Editing an antibody against an archaeal CRM domain-containing protein

The target is a CRM domain-containing protein from unclassified Archaea, possibly a single domain of it: MQISNITTVNIGKNGLTPEILKHLKKLLEQKKIIKIKFLKTAQFTDEELISLPGKIVKKIGRTIIIEKKQ

The starting antibody Fv, with its heavy (H:) and light (L:) chains each numbered sequentially: VH: QVQLVQSGGGVVQPRRSLRLSCAASGFTEEILLDHWVRQAPGKGLEWVAVIFWILPEPYYADSVKGRFTVSRDNSKNTLYLQMNSLRAEDTSVYYCARFDLGGPSPNGFRDPERTWGQGTLVTVSS VL: QPVLTQPPSASGSPGQRVTISCSGSSSGFEDSSVNWYQQLPGTAPKLLIYSNRRNGSGVPDRFSGSKSGTSASLAISGLQSEDEAVYYCAALFFDDEPDRVFGGGTKLTVL

Modelled complex:
Amino acid sequence: MQISNITTVNIGKNGLTPEILKHLKKLLEQKKIIKIKFLKTAQFTDEELISLPGKIVKKIGRTIIIEKKQ
Amino acid sequence: QVQLVQSGGGVVQPRRSLRLSCAASGFTEEILLDHWVRQAPGKGLEWVAVIFWILPEPYYADSVKGRFTVSRDNSKNTLYLQMNSLRAEDTSVYYCARFDLGGPSPNGFRDPERTWGQGTLVTVSS
Amino acid sequence: QPVLTQPPSASGSPGQRVTISCSGSSSGFEDSSVNWYQQLPGTAPKLLIYSNRRNGSGVPDRFSGSKSGTSASLAISGLQSEDEAVYYCAALFFDDEPDRVFGGGTKLTVL
């Protein structure tokens, strides 16, 4: 239920680029927990989610919540 | 076209170590997932480990955590699996696989391609 | 630990359509994507289907995948003798750390 106040990063049609992954890493170091939302124009494979720089704590449809790893 | 050539297998005693290598030849894309998958004789496939080249924090199957370490040498385009404290149940053919995610596409999908090595037998026996 | 269940065997005659099922044991399976792999005798596995229904590179349209709720299916139409192989489903689960699970495999015999 903490989803509404979590910093959100929207992922558009270019998907998870190396630049976005590096940005997510920096943001996660600052925020500790972030929400990633794949917009309707973006698709992803489950294998791509392994590349996310945090621990996946929730995956609901097109929304992924990641937490900074210890 | 990419080829994955494996080496380093063999027969080894329990509690000993062995290092597997997986060398890629040919062109590769920038975004890569490299995997180790094993198959015990007459059995099915079992996922062992994965490493991502940009953010190289690997993940391991529970059965190998603390004993196996995956790494990459990007200058040699080579993936390694260091296997310590080997047990009889680690006896398997070990495959490396490269999941090339490809570049971004206009419709948000990557066009993934997966290349497998030829497999390397590791036998852990007294 | 999540489990993916496949029938241990399947069979069909040349030209027929065969389906192979893959059932997930955990609630996370509904949100997971399923891959399918073909392993010909004595060879490494090959990706057939990813993201439930997308054909891998060079995989002909007679191979198709689908997924509904707790079940995924691989269909092979126009069955050929070279399709005789073991077929594995696989999925990723994110309940804690990423957990990669293969089904037990289905040995397809072409009659």
């Amino acid at each position: 239920m903490q989803i509404s106040n979590i910093t959100t990063v929207n992922i558009g049609k270019n998907g998870l680029t190396p630049e976005i992954l590096k940005h997510l890493k920096k943001l996660l170091e600052q925020k500790k927990i972030i929400k990633i939302k794949f917009l309707k124009t973006a698709q992803f494979t489950d294998e791509e989610l392994i590349s996310l720089p945090g621990k996946i704590v929730k995956k609901i449809g097109r929304t992924i919540i990641i937490e900074k790893k210890q | 076209q990419v080829q994955l050539v494996q080496s380093g297998g063999g027969v080894v005693q329990p509690r000993r170590s062995l290092r597997l290598s997986c060398a890629a030849s040919g062109f590769t894309e920038e975004i890569l997932l490299d995997h180790w998958v094993r198959q015990a004789p007459g059995k099915g496939l079992e996922w062992v480990a994965v490493i991502f080249w940009i953010l190289p924090e690997p993940y391991y199957a529970d059965s190998v955590k603390g004993r196996f370490t995956v790494s990459r040498d990007n200058s040699k385009n080579t993936l390694y699996l260091q296997m310590n404290s080997l047990r009889a149940e680690d006896t398997s053919v070990y495959y490396c696989a490269r999941f090339d995610l490809g570049g971004p596409s206009p419709n948000g999908f990557r066009d993934p391609e997966r290349t497998w090595g030829q497999g390397t037998l590791v036998t852990v026996s007294s | 630990q999540p489990v993916l269940t496949q029938p241990p065997s399947a069979s069909g005659s040349p030209g027929q359509r065969v389906t192979i099922s893959c059932s997930g044991s955990s609630s996370g399976f509904e949100d997971s994507s399923v891959n399918w792999y073909q392993q010909l005798p004595g060879t490494a596995p090959k990706l057939l289907i990813y993201s439930n229904r997308r054909n891998g590179s060079g995989v002909p349209d007679r191979f198709s995948g689908s997924k509904s709720g707790t079940s995924a299916s691989l269909a092979i139409s126009g069955l050929q003798s070279e399709d005789e192989a073991v077929y594995y489903c696989a999925a990723l689960f994110f309940d804690d750390e990423p957990d990669r699970v293969f089904g037990g495999g289905t040995k397809l015999t072409v009659l």

All structures and outcomes here come from computational predictions of the binding interface, not from measurements.

After the H:R110F edit, does predicted binding to the target go down?

Result: Yes, it goes down. H:R110, in CDR-H3, forms a salt bridge with target E48. With phenylalanine there, the complex cannot be modelled with confidence, so the new contacts are unknown. Losing the positive partner of an acidic residue is a plausible cause. The starting design remains the running best.

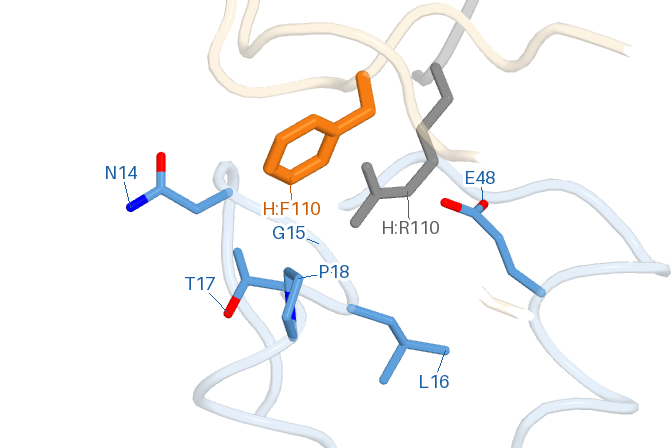
H:R110F near target N14, T17 and E48, with the old side chain gray, the new one orange and the target's residues blue. Only one of the repeated predictions is pictured each time, with dashes for its possible hydrogen bonds; the text goes by what most predictions agree on, which may be fewer bonds.

Does L:L92M reduce the binder's predicted affinity?

Result: No, it seems steady. The CDR-L3 leucine rests against target D46, E47 and I50. Methionine keeps D46 and I50 but lets go of E47, while H:L55 picks up target K25. One flexible hydrophobic side chain can apparently stand in for the other, but the edit is not kept.

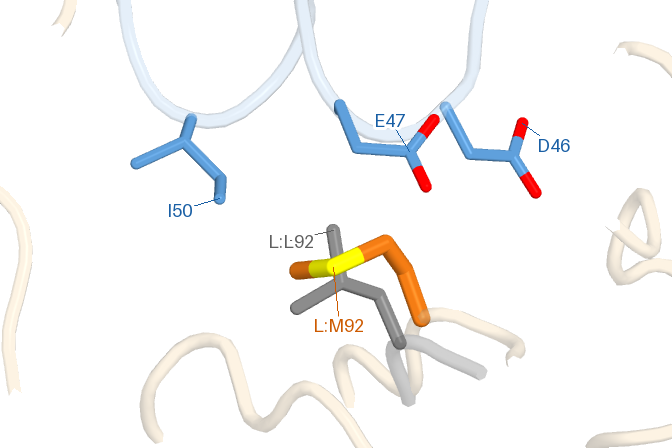
L:L92M with target D46, E47 and I50.

Would H:G108M be a predicted gain or a loss?

Result: Neither one. This CDR-H3 glycine only grazes target T41, and methionine finds no lasting contact. The added bulk seems to have nothing to grip, and the running best is unchanged.

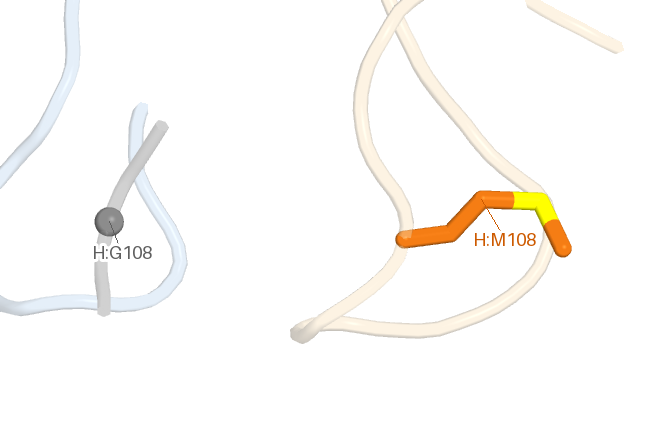
H:G108M, with the old binder overlaid on the new pose and no target residue near enough to show.

How does modelled binding shift, if at all, with H:V50E + H:F52N?

Result: It hardly shifts. In CDR-H2, glutamate lies against target I50, which valine only brushed, and asparagine takes over phenylalanine's contact with target S51. H:L55 also reaches target K25. The aromatic ring looks dispensable, although the two edits could be offsetting each other. Neither is kept.

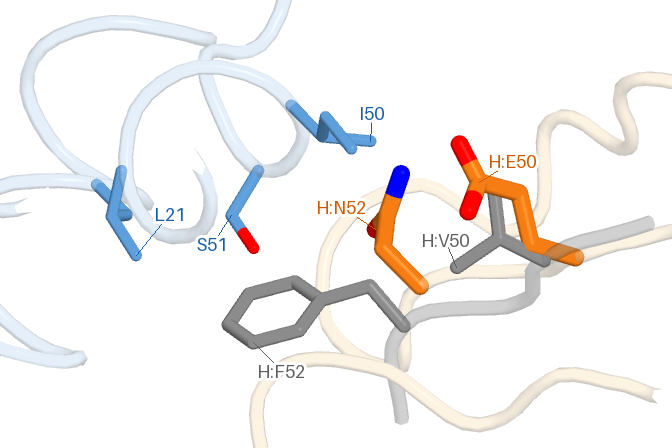
H:V50E + H:F52N with target L21, I50 and S51.

How is the H:P104I + L:G28D variant expected to bind, compared with the running best?

Result: About as well. Isoleucine in CDR-H3 gives up proline's contact with target N14, and position L:28, in CDR-L1, stays clear of the target with either residue. H:L55 again meets target K25. The proline contact seems to matter little, and both edits are set aside.

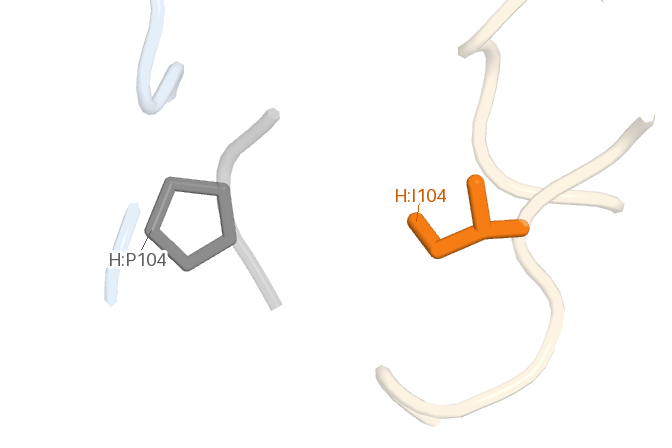
H:P104I, with the old binder superposed on the new pose and no target residue within drawing range.

If H:I54Y were made, would you predict a stronger or weaker binder?

Result: Weaker. The CDR-H2 isoleucine nestles against target P18, L21 and K22, whereas tyrosine yields no reliable model of the complex. A large ring with a polar tip may fit this patch poorly. Isoleucine stays.

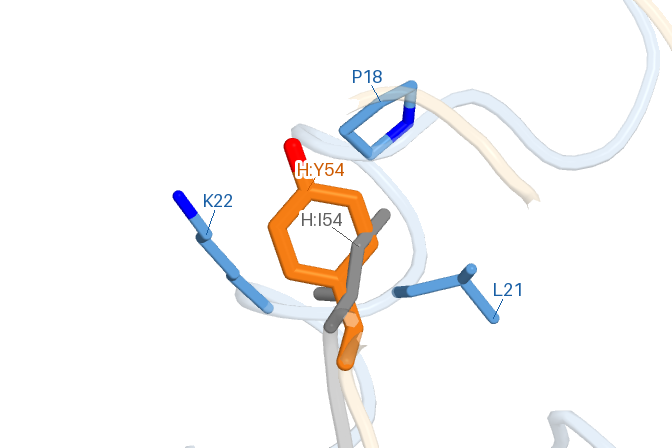
H:I54Y, with the variant overlaid on the earlier design's pose, beside target P18, L21 and K22.

After H:F109R + L:S33N, does predicted binding go down?

Result: No, it goes up instead. In CDR-H3, arginine only skims target Q43, which phenylalanine leaned on. In CDR-L1, asparagine keeps serine's backbone hydrogen bond to target D46 and adds a second hydrogen bond and close packing. An amide is a natural donor for a carboxylate, but neither edit is tried alone, so the credit belongs to the pair. Both are carried into the new running best.

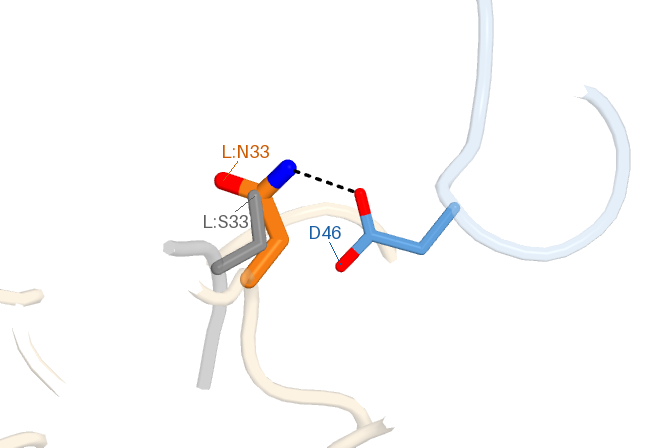
L:S33N with target D46.

Does H:L101R reduce predicted affinity?

Result: No, it seems to increase. The CDR-H3 leucine sits against target T17 and E48. Arginine forms a salt bridge with E48 and a hydrogen bond to the backbone of target N14. Its long, positive side chain probably suits this acidic, polar spot well enough to outweigh the contact that H:L33 loses with target E47. This variant becomes the running best.

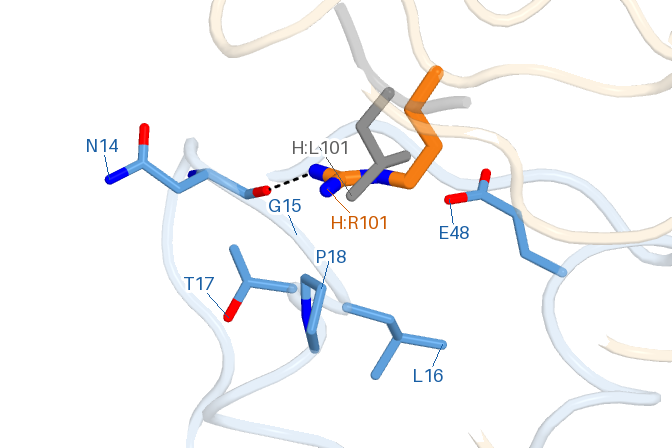
H:L101R beside the target stretch from N14 to P18, and target E48.

Would H:L33T + H:R110F be a predicted gain or a loss?

Result: A large loss. In CDR-H1, leucine's contact with target I50 gives way to threonine's faint touch on target E47 and S51. H:R110 loses both its salt bridge with target E48 and its hydrogen bond to the target N14 backbone, with phenylalanine settling against target Q43 through packing and a backbone hydrogen bond. H:L55 also leaves target L21, and L:L92 leaves E47. Since H:R110F fared worse alone, it likely explains part of the drop. Neither edit is kept.

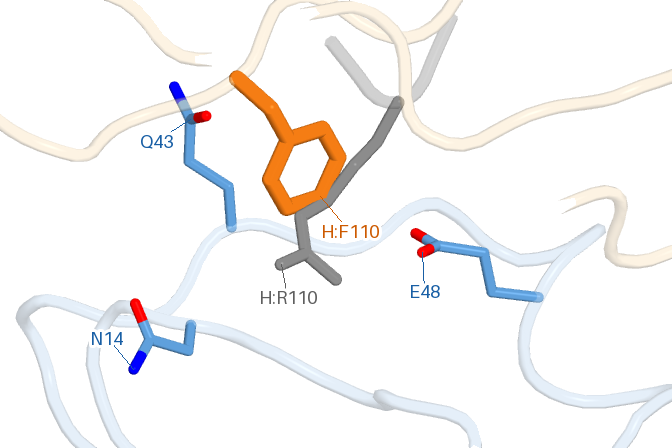
H:R110F, with the old binder overlaid on the new pose, near target N14, Q43 and E48.

Can you tell how modelled binding shifts, if at all, with H:E57K?

Result: It shifts sharply downward. Neither residue at this CDR-H2 position holds a steady contact with the target, so direct contacts do not explain the drop. Nearby, H:L55 moves from target L21 to S51 and L52, H:P56 leaves S51, and H:L33 regains target E47. Reversing the charge may disturb how the loop sits. Glutamate stays.

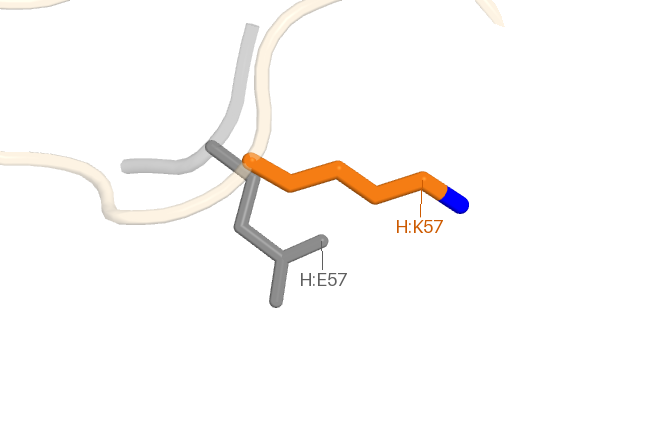
H:E57K, with no target residue close enough to appear.

Compared with the running best, how is H:F52I + L:F94I expected to bind?

Result: More weakly. H:I52 keeps phenylalanine's contacts with target I50 and S51. In CDR-L3, L:I94 holds target I56 and gains I50, but loses the ring's reach to L49 and K59. H:L33 recovers target E47, yet H:I54, H:L55 and H:P56 part from target P18, L21 and S51, respectively. Looser packing in either loop could be responsible, and both edits are dropped.

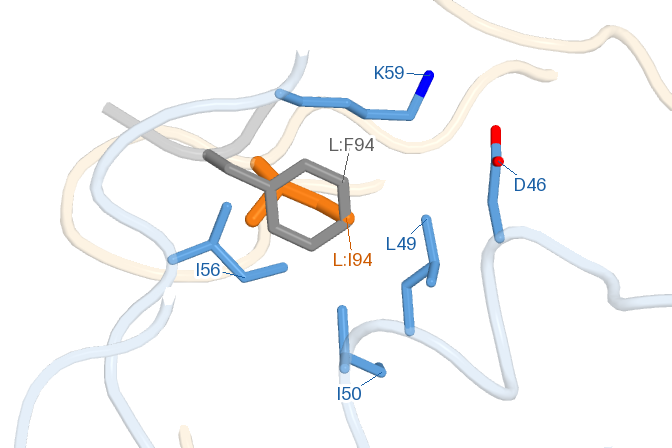
L:F94I with target D46, L49, I50, I56 and K59.

If H:F52S + L:D31N were made, would you predict a stronger or weaker binder?

Result: Stronger. H:S52 replaces the ring's packing against target I50 and S51 with a hydrogen bond to S51. In CDR-L1, asparagine preserves aspartate's backbone hydrogen bond to target K59, so that link needs no charge. H:P56 leaves S51, but H:L33 regains target E47, and H:E57 forms a salt bridge with target K69, a hint at why lysine may be unwelcome at H:57. The two edits cannot be judged separately, and both enter the running best.

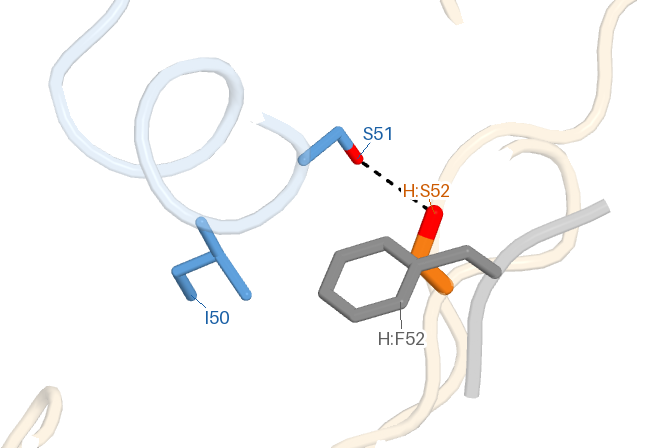
H:F52S with target I50 and S51.

On this new background, does predicted binding go down after H:L33T + H:R110F?

Result: Yes, it goes down. Threonine keeps leucine's contact with target E47 and adds a hydrogen bond, but loses target I50. Phenylalanine makes no stable contact in place of arginine's links to target N14 and E48. H:L32 and H:H35 gain E47 and H:I54 gains target S51, while H:F99 leaves E48, H:P112 leaves E47, and L:N33 loses its backbone bond to target D46. The new contacts apparently cannot make up for those lost, and the running best stands.

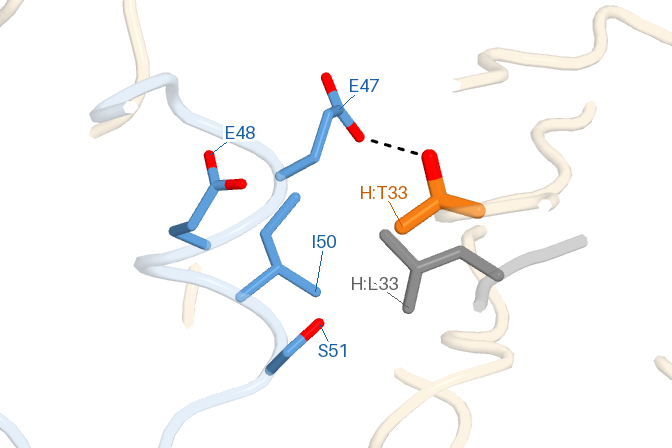
H:L33T with target E47, E48, I50 and S51.

Does H:Y59Q + H:P106Q reduce predicted affinity?

Result: Yes, it seems to decrease. The CDR-H2 tyrosine both lies against target I50 and hydrogen bonds to target K69, while glutamine merely brushes I50. Position H:106, in CDR-H3, makes no steady contact either way, yet H:R110 abandons target N14 and E48 for Q43, which H:R109 also meets. H:P112 loses target E47, and H:L55 gains target K25. The missing tyrosine, a loop loosened without its proline, or both could be the cause. Neither edit is kept.

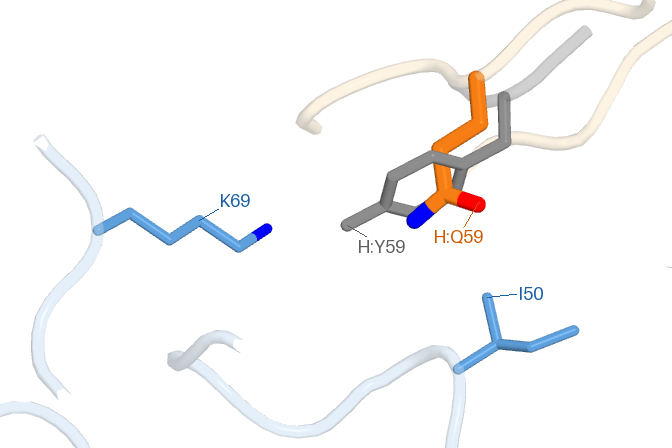
H:Y59Q with target I50 and K69.

Would H:I54V + H:P104T be a predicted gain or a loss?

Result: Neither one. Valine covers target P18 and L21 as isoleucine does, and position H:104 stays off the target before and after. A slightly smaller branched side chain seems sufficient at H:54, but the running best is unchanged.

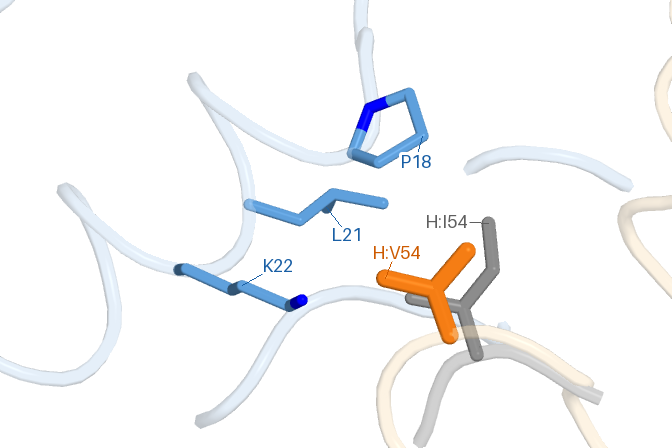
H:I54V with target P18, L21 and K22.

The best design overall carries H:F52S + H:L101R + H:F109R + L:D31N + L:S33N. It is predicted to bind far better than the start, with moderate confidence in its modelled interface: VH: QVQLVQSGGGVVQPRRSLRLSCAASGFTEEILLDHWVRQAPGKGLEWVAVISWILPEPYYADSVKGRFTVSRDNSKNTLYLQMNSLRAEDTSVYYCARFDRGGPSPNGRRDPERTWGQGTLVTVSS VL: QPVLTQPPSASGSPGQRVTISCSGSSSGFENSNVNWYQQLPGTAPKLLIYSNRRNGSGVPDRFSGSKSGTSASLAISGLQSEDEAVYYCAALFFDDEPDRVFGGGTKLTVL

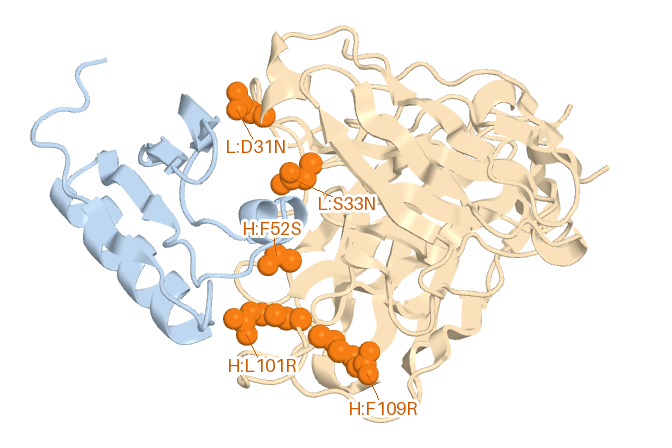
The whole final complex, with the target pale blue, the binder pale orange and the side chains that differ from the start as orange spheres.

So what does this target want from a binder? The predictions favor positive charge and hydrogen bond donors around target E48 and the N14 loop. In the final model, H:R110 bridges to E48, and both it and H:R101 bond to the loop's backbone. They also favor small polar partners, H:S52 for target S51 and L:N33 for target D46, though each arrived alongside another edit. Target K69 is met by H:E57 and H:Y59, and target K55 by L:D96, a position never varied.

Around these polar links, the predictions favor hydrophobic cover: H:L33, H:Y59, L:F94 and leucine or methionine at L:92 against target I50, and a compact branched residue at H:54 against target P18 and L21. They argue against phenylalanine at H:110, tyrosine at H:54 and lysine at H:57. Paired edits also suggest caution in shrinking H:L33, H:Y59 or L:F94, while the changes tried at H:104, H:108 and L:28 offer no predicted gain.